# A minibinder against a Fusobacteriaceae GNAT acetyltransferase

A helix-borne tyrosine, offering both an aromatic face and a hydroxyl, marked the binding site on this GNAT family acetyltransferase from Fusobacteriaceae. Nearby lay a strand of the target and a short, acidic helix.

Target sequence: MIDNFSCKFDKDIENFFKDKSLLFQQKNKAKTYLILDNDKLEQGKFSILAYFALSTKVLHLPDELSKSQRKKIDGLYNSISEISTFLIGQVAKNDLNRNKISGKEILKYACSYIEEVSNIIGGRIILVELKNDQNLINFYTNNGFSLLHNKTENEEKLLQMVKII

Starting minibinder, 88 residues: SERSRERIRELLDIPAERFDPPLAAASEKAGDSSYAVSVDDPERIRQYAEFFREAAKTDDNARELERAAEAFEQVAEFALRLNRLRRQ

A model of the two together, with the target as the first chain:
């Protein structure tokens, strides 16, 4: 019944759940969402286009951030060193169906859930963490995210970008 | 067909009022050709399957609605399988 969608992609999702999300979801640290193909429903089939995880994270602001930037991020004070964020994590797209959903559409789903939560409990910062890949940086910049000032590149650490709700 | 896909989208909108935000906002989180679901509650996904089967009893698109219910049952079973992996 599921022969035609990516067995490797299903294994990647299973491995994510086994390796990374096992403790996180057992401890209610993150929630995982599947994005499914509507066009297959009338055929009695499901097809996974993408997945993402949502959670919260305390973001430590870089020391070099200006007071003006800190106030823009915080919304009230200019001297903060940390802020609570909504983290969009573990975004993956099924390579077999790459043209059926865009990265922008995946972000739209994720941000829509976050905005609903923000309307209930507050919170103004959406955080993504990504490899130092100019294509990824351009993608998030084009979708309203801004790169935080990061330290040197002499380690394999993720870049952080934020969007203000 | 376009008619049956349109009917499925209409039914997804109706259950949204009875479910939590992931499924409750299905019309806002459903594009023309995709939708998002949480894997954390397979029973809720099965409620969609039950809803589609009930609707199929009196709908002109009965066959397509029963097929959609089958798809949701498969999604629910996949979510259960993922949840078993988390417990191991």
């Amino acid at each position: 019944m599921i022969d035609n969608f990516s067995c490797k992609f299903d294994k990647d999702i299973e491995n994510f759940f086994k390796d990374k999300s096992l403790l996180f979801q057992q401890k209610n640290k993150a929630k995982t969402y599947l994005i499914l193909d509507n066009d297959k429903l009338e055929q009695g089939k499901f097809s996974i286009l993408a997945y993402f995880a949502l959670s919260t994270k305390v973001l430590h602001l870089p020391d070099e951030l200006s007071k003006s930037q800190r106030k823009k991020i915080d919304g009230l004070y200019n001297s903060i060193s940390e802020i609570s964020t909504f983290l969009i994590g573990q975004v993956a797209k099924n390579d077999l169906n790459r043209n059926k959903i865009s990265g922008k559409e995946i972000l739209k789903y994720a941000c829509s859930y976050i905005e609903e939560v923000s309307n209930i409990i507050g919170g103004r910062i959406i955080l993504v963490e990504l490899k130092n890949d100019q294509n990824l940086i351009n993608f998030y910049t084009n979708n309203g995210f801004s790169l935080l000032h990061n330290k040197t590149e002499n380690e394999e650490k993720l870049l952080q970008m934020v969007k203000i709700i | 067909s376009e008619r049956s896909r349109e009917r499925i989208r209409e039914l997804l909108d109706i259950p949204a009022e009875r479910f939590d935000p992931p499924l409750a906002a299905a019309s806002e989180k459903a594009g023309d050709s995709s939708y998002a679901v949480s894997v954390d509650d397979p029973e809720r996904i099965r409620q969609y399957a039950e809803f589609f089967r009930e609707a199929a009893k009196t709908d002109d698109n009965a066959r397509e609605l029963e097929r959609a219910a089958e798809a949701f049952e498969q999604v629910a079973e996949f979510a259960l399988r993922l949840n078993r992996l988390r417990r191991q």

The binder's strand paired with the target's around Leu34 and Leu36, beside that tyrosine, Tyr109, while binder helices 1, 2 and 4 lay against the surrounding surface. Nothing was measured in a laboratory: structures and outcomes alike were computed. At each step a script made several substitutions in the template, the best binder up to that point.

## Step 1

Predicted binding to the target, given P22I + K29N + V39W + R81H, dropped sharply. In helix 2, binder Ile22 gained contacts with target Tyr113, Glu116, Val117 and Ile120, but Asn29 gave up the lysine's packing and its salt bridge to target Glu116. Binder His81 likewise lost a salt bridge to target Glu14, while Trp39 kept the valine's partners. The pose shifted, and the added hydrophobic contact apparently could not offset the losses.

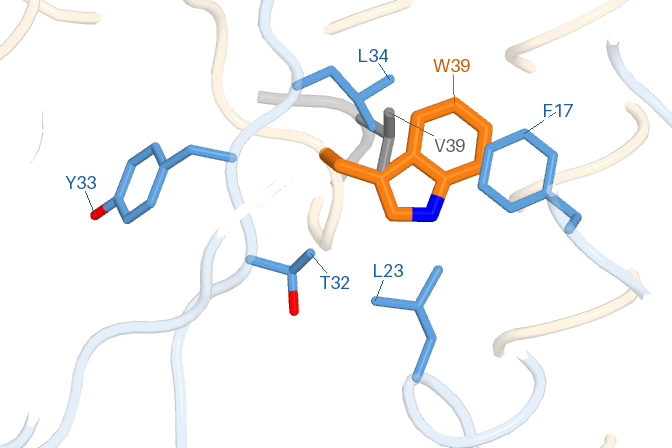
V39W near target Phe17, Thr32 and Leu34, with the old side chain gray, the new one orange and target residues blue. Dashes in these pictures mark polar contacts in a single prediction; the description keeps to bonds found in a majority of the models.

## Step 2

Against E28D + K29R + V37T + V39P, the template was predicted to remain by far the better binder. The variant could not be placed reliably. Both helix 2 substitutions preserved charge near target Glu116. Binder Val37 and Val39 had formed backbone hydrogen bonds with target Leu34 and Thr32, and proline, lacking an amide hydrogen, may have disrupted that pairing.

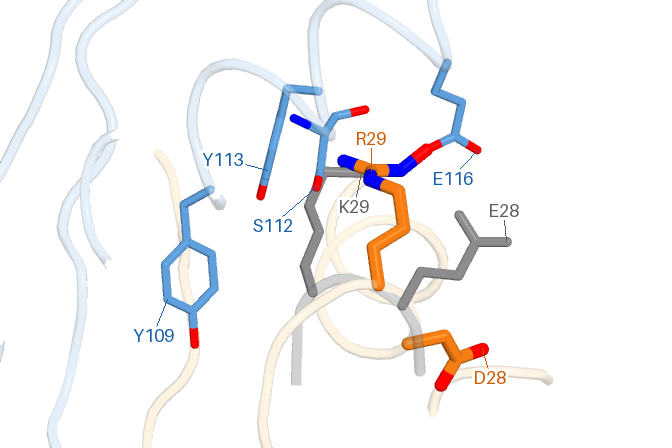
K29R and E28D with target Tyr109, Ser112, Tyr113 and Glu116.

## Step 3

Carrying A25M + A30E + S38A + F78M, the binder formed a much weaker predicted interaction than the template, with no dependable pose. Binder Phe78, in helix 4, had nestled among target residues including Ile13, Leu34, Phe46 and Ile48. Flexible methionine may have filled that hydrophobic patch less well than a ring, although the other three substitutions could have contributed.

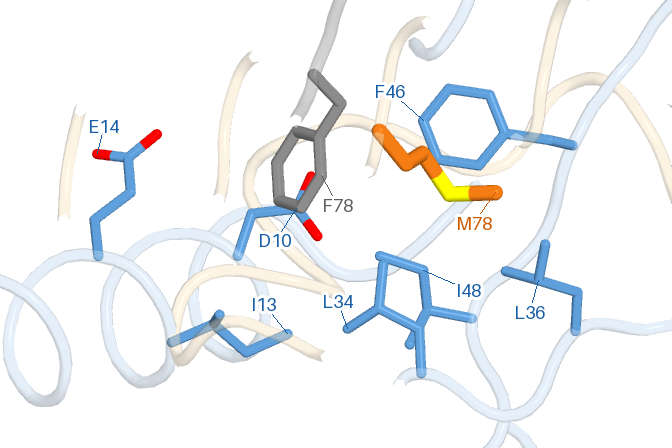
F78M laid onto the earlier pose, with target Ile13, Leu34, Phe46 and Ile48.

## Step 4

The modelled grip of the S33Q + A36G + R86E variant loosened greatly, leaving its position uncertain. Binder Ala36 had rested on target Tyr109 and Tyr113, and glycine removed its methyl group and probably destabilized the strand. R86E reversed a charge that had lain against target Phe17, Leu22 and Gln25, while S33Q altered the loop bonded to target Asn38.

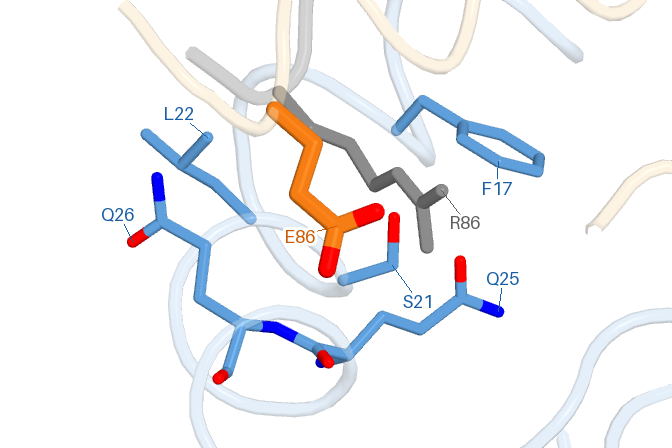
R86E laid onto the earlier pose, with target Phe17, Leu22 and Gln25.

## Step 5

When V37S + V39L + F72L was introduced, predicted binding was severely weakened, and no clear pose emerged. Binder Val37 had packed against target Leu36, Val39 against target Phe17, Thr32 and Leu34, and Phe72 against target Leu41. Valine favors extended backbone, so replacing both may have undermined the strand pairing as well as the packing.

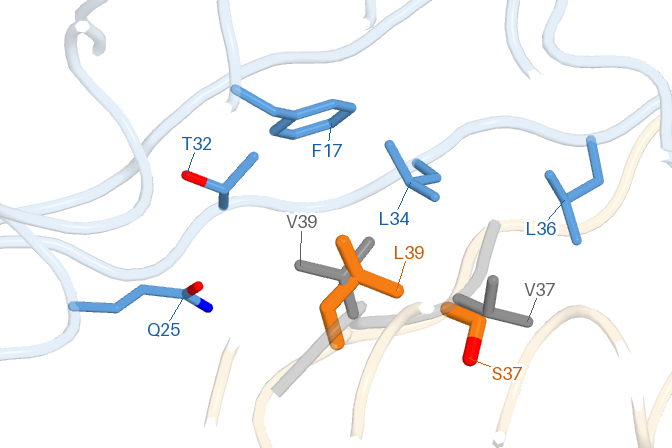
V39L and V37S with target Phe17, Thr32, Leu34 and Leu36.

## Step 6

V39A + D40L + L82P + R87D registered a steep fall in predicted affinity, without a trustworthy pose. Binder Asp40 and Arg87 had only grazed the target, but Val39 and Leu82 had both leaned on target Phe17. Alanine offered less surface there, and proline probably distorted helix 4.

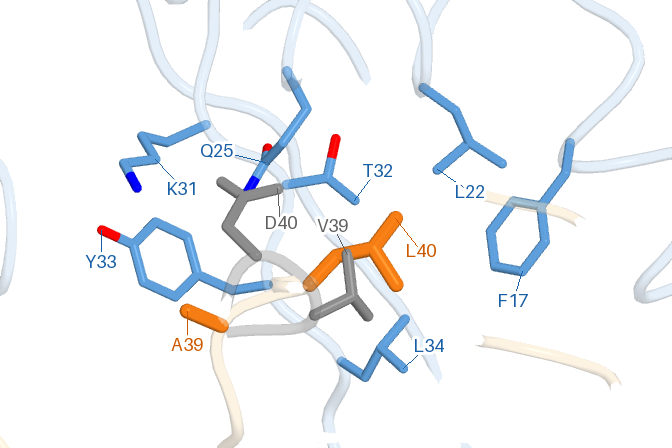
D40L and V39A with target Phe17, Lys31, Thr32 and Leu34.

## Step 7

Predicted binding, given I8V + S38N + L85R, rose. Binder Val8 kept contact with target Glu42 but no longer reached Leu41. Binder Asn38 sat on target Tyr33 as serine had, and Arg85 only brushed target Glu14 and Phe17. These contacts did little to explain the gain, which may have come from the unchanged binder Arg9 forming salt bridges with target Asp39 and Glu42. All three substitutions entered the template.

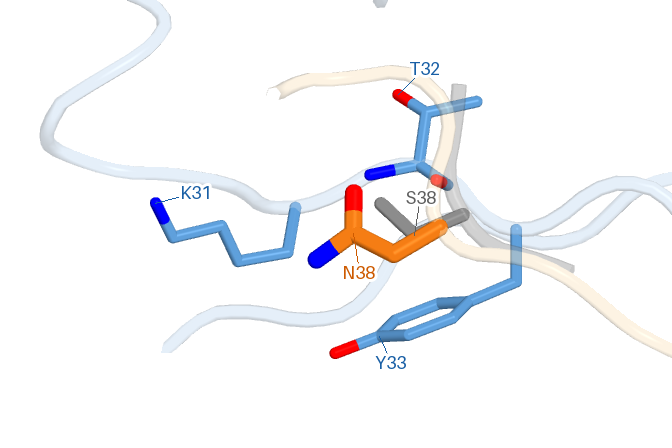
S38N with target Lys31, Thr32 and Tyr33.

## Step 8

Against V37D + N38L + F72L, the new template was predicted to bind far better. The variant had no reliable placement. V37D put a carboxylate where binder valine had met target Leu36, probably a costly place to bury charge. N38L changed the contact with target Tyr33, and F72L again removed the ring beside target Leu41.

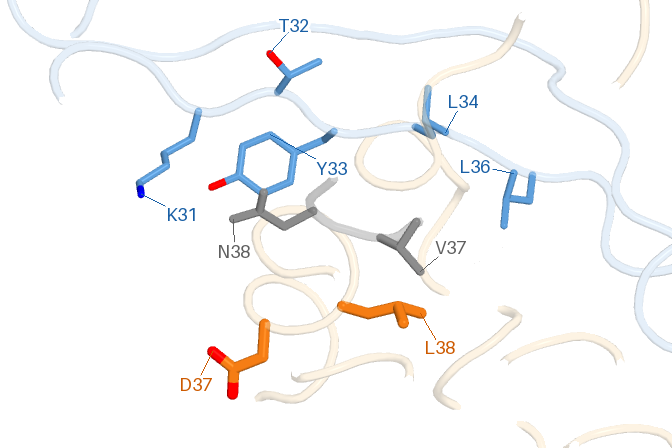
V37D and N38L laid onto the earlier pose, with target Tyr33, Leu34 and Leu36.

## Step 9

Carrying P22M + S27F + N83I, the binder made a far weaker predicted interaction than the template and found no convincing pose. Binder Pro22 had lain on target Tyr113, Ser27 had scarcely reached target Tyr109, and Asn83 had no lasting partner. Added bulk may have disturbed the seating of helix 2, but the contacts left the cause open.

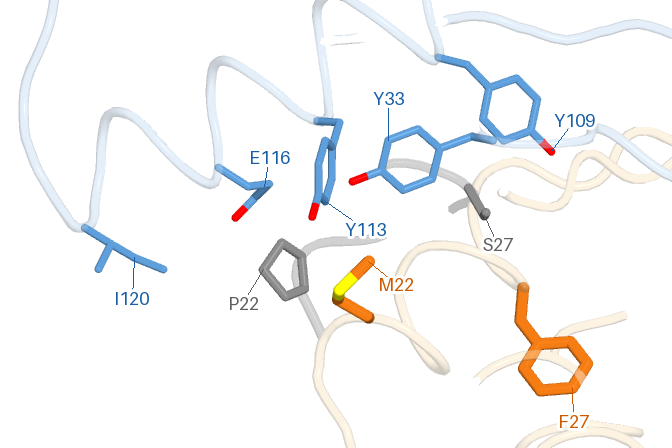
P22M and S27F laid onto the earlier pose, with target Tyr33, Tyr109 and Tyr113.

## Step 10

The predicted grip of the R9A + S27F + Y35F + Q74A variant loosened. Binder Ala9 lost the arginine's salt bridges to target Asp39 and Glu42. Binder Phe27 found no stable partner, and its helix neighbors Pro22 and Leu23 left target Tyr113. Those losses plausibly outweighed the gains: binder Phe35 added packing on target Leu36 and Asn38, and Ala74 reached target Phe5.

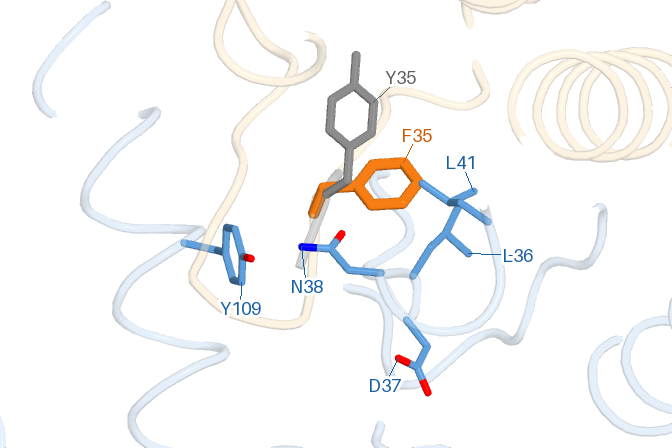
Y35F with target Leu36, Asn38, Leu41 and Tyr109.

## Step 11

When A30M + S33G + Y35F + R67F was introduced, predicted binding improved. Binder Met30 extended beyond target Tyr109 to Glu105 and Lys108. Binder Phe67 lay across target Glu42, Gln43 and Gly44, where arginine had made only glancing contact. Binder Gly33 kept the backbone bond to target Asn38, and Phe35 gained one to target Tyr109 while leaving Leu41.

Broader coverage by nonpolar side chains may explain the gain, which came even though binder Arg9 lost its bridge to target Asp39. No substitution was isolated, and all four were carried forward.

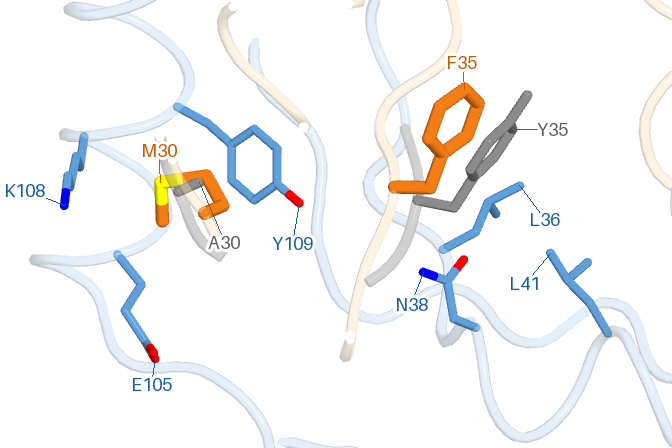
Y35F and A30M with target Leu36, Glu105, Lys108 and Tyr109.

## Step 12

S34T + A36T + Q74G registered a large decline in predicted affinity, with the pose unresolved. Binder Ser34 and Ala36 had both sat against target Tyr109, and two branched threonines may have crowded it. In helix 4, glycine removed the side chain of binder Gln74, which had touched target Phe5 and Phe46 and bonded to the Gly44 backbone.

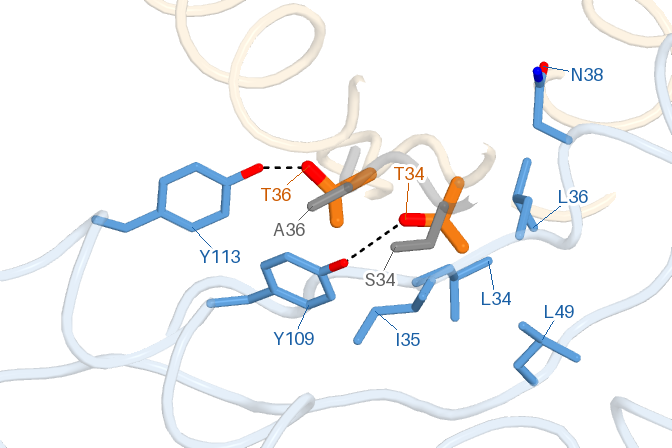
S34T and A36T with target Ile35, Asn38, Tyr109 and Tyr113.

## Step 13

Predicted binding, given R5S + F35L + A71V + R86M, dropped steeply, and no credible pose remained. R5S removed a salt bridge to target Asp39, and F35L took the ring from the pairing strand. Binder Ala71 had fitted against target Leu41, Gly44 and Lys45, where valine may have been too large. Binder Arg86 had merely skimmed target Gln26.

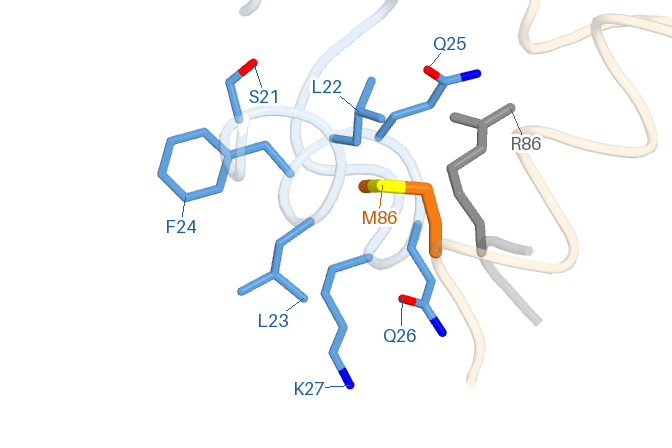
R86M with target Leu22, Gln25 and Gln26.

## Step 14

Against F35Y + R81E + L82R, the template was expected to stay much the stronger binder. The variant's placement was uncertain. Earlier templates had accommodated binder Tyr35, so suspicion fell more on helix 4. R81E turned a salt bridge with target Asp10 into likely repulsion, and L82R put charge where leucine had covered target Phe17.

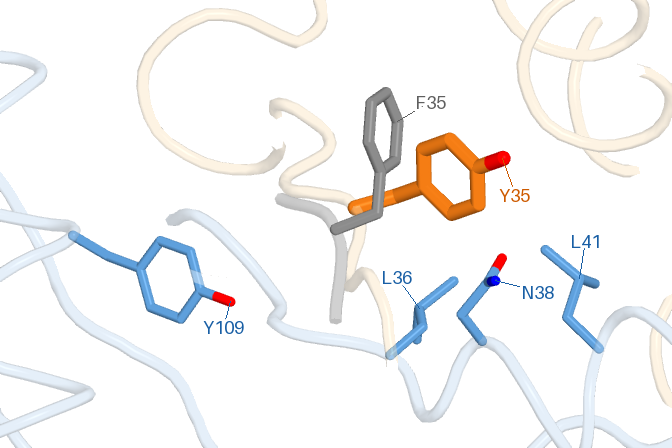
F35Y with target Leu36, Asn38, Leu41 and Tyr109.

## Step 15

Carrying S27F + E70D + Q74A + V75I, the binder had a much weaker predicted interaction than the template and no well-defined pose. Q74A removed a hydrogen bond to the target Gly44 backbone, and V75I added bulk against target Phe46. Binder Ser27 and Glu70 had contributed little contact. S27F and Q74A had retained a pose in step 10, so the cause was unclear.

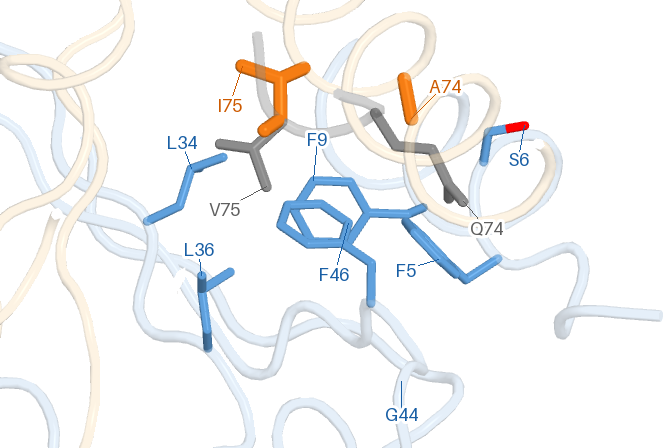
Q74A and V75I with target Phe5, Gly44 and Phe46.

## Step 16

The computed grip of the S4Y + L23M + S27Y + L82M variant loosened markedly. Binder Tyr4 touched target Glu42 without the serine's hydrogen bond. Binder Met23 largely lost the leucine's packing on target Tyr33 and Tyr113, and binder Asp20 also let go of Tyr113. Binder Tyr27 only brushed target Asn38, while Met82 stayed on target Phe17. Poorer seating of helices 1 and 2 was the likely cost.

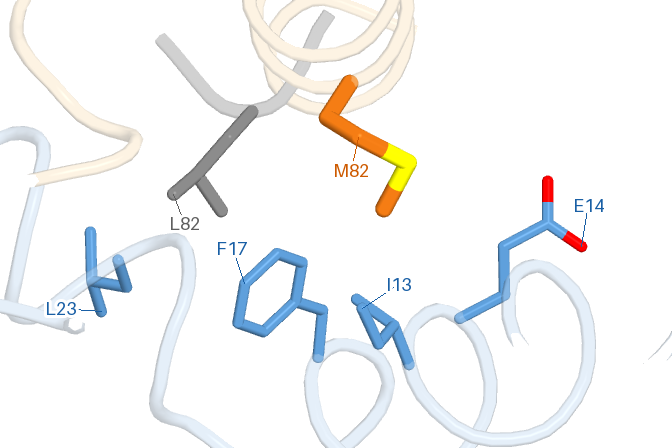
L82M with target Ile13, Glu14 and Phe17.

## Step 17

When S1G + A25R + S34T was introduced, predicted binding was essentially unchanged. Binder Arg25 added a salt bridge to target Glu116, while Thr34 traded the serine's hydrogen bonds with target Asn38 and Tyr109 for packing on Ile35. Binder Gly1 lost only a faint contact with target Glu42. Gains and losses appeared to cancel, and the template was kept.

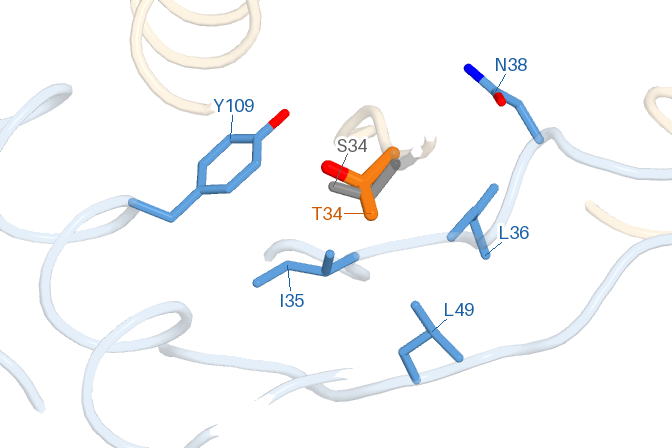
S34T with target Ile35, Asn38 and Tyr109.

## The final design and what the target wanted

The best design came from step 11 and carried I8V + A30M + S33G + Y35F + S38N + R67F + L85R. It had a confidently modelled interface and was predicted to bind far better than the start.

Final sequence: SERSRERVRELLDIPAERFDPPLAAASEKMGDGSFAVNVDDPERIRQYAEFFREAAKTDDNARELEFAAEAFEQVAEFALRLNRRRRQ

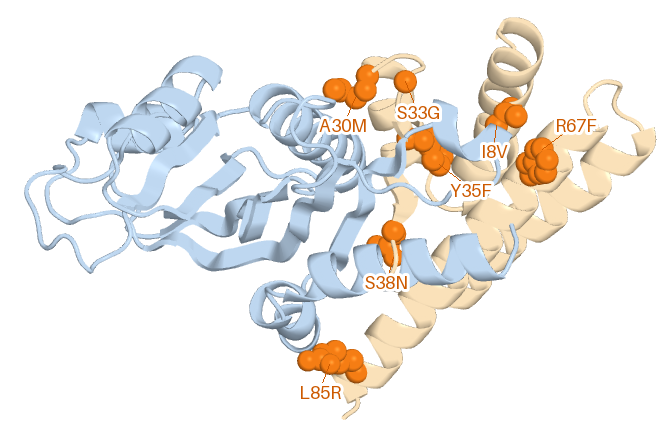
The final complex, with the target pale blue, the binder pale orange and side chains that differ from the start as orange spheres.

Because substitutions always came in groups, preferences at single positions remained inferences. The predictions favored an intact pairing between binder residues 33 to 39 and the backbone of target Thr32, Leu34, Leu36 and Asn38. That segment fared best with a small Ala36 against target Tyr109, an aromatic residue at 35, and valines at 37 and 39. Binder position 34 accepted serine or, in one combination, threonine.

Around the strand, they favored nonpolar cover: binder Pro22 and Leu23 on target Tyr113, Met30 over target Tyr109, Phe67 across target Glu42 to Gly44, and Ala71 and Phe72 at target Leu41. Binder Val75, Phe78 and Leu82 covered the patch formed by target Ile13, Phe17, Leu34 and Phe46. At the acidic rim, the preferred partners were basic, with binder Arg5 facing target Asp39, Lys29 facing target Glu116 and Arg81 facing target Asp10.

The predictions disfavored combinations that put proline in the paired segment or helix 4, a polar residue at binder position 37, an aromatic ring at 27, or an acid at 81.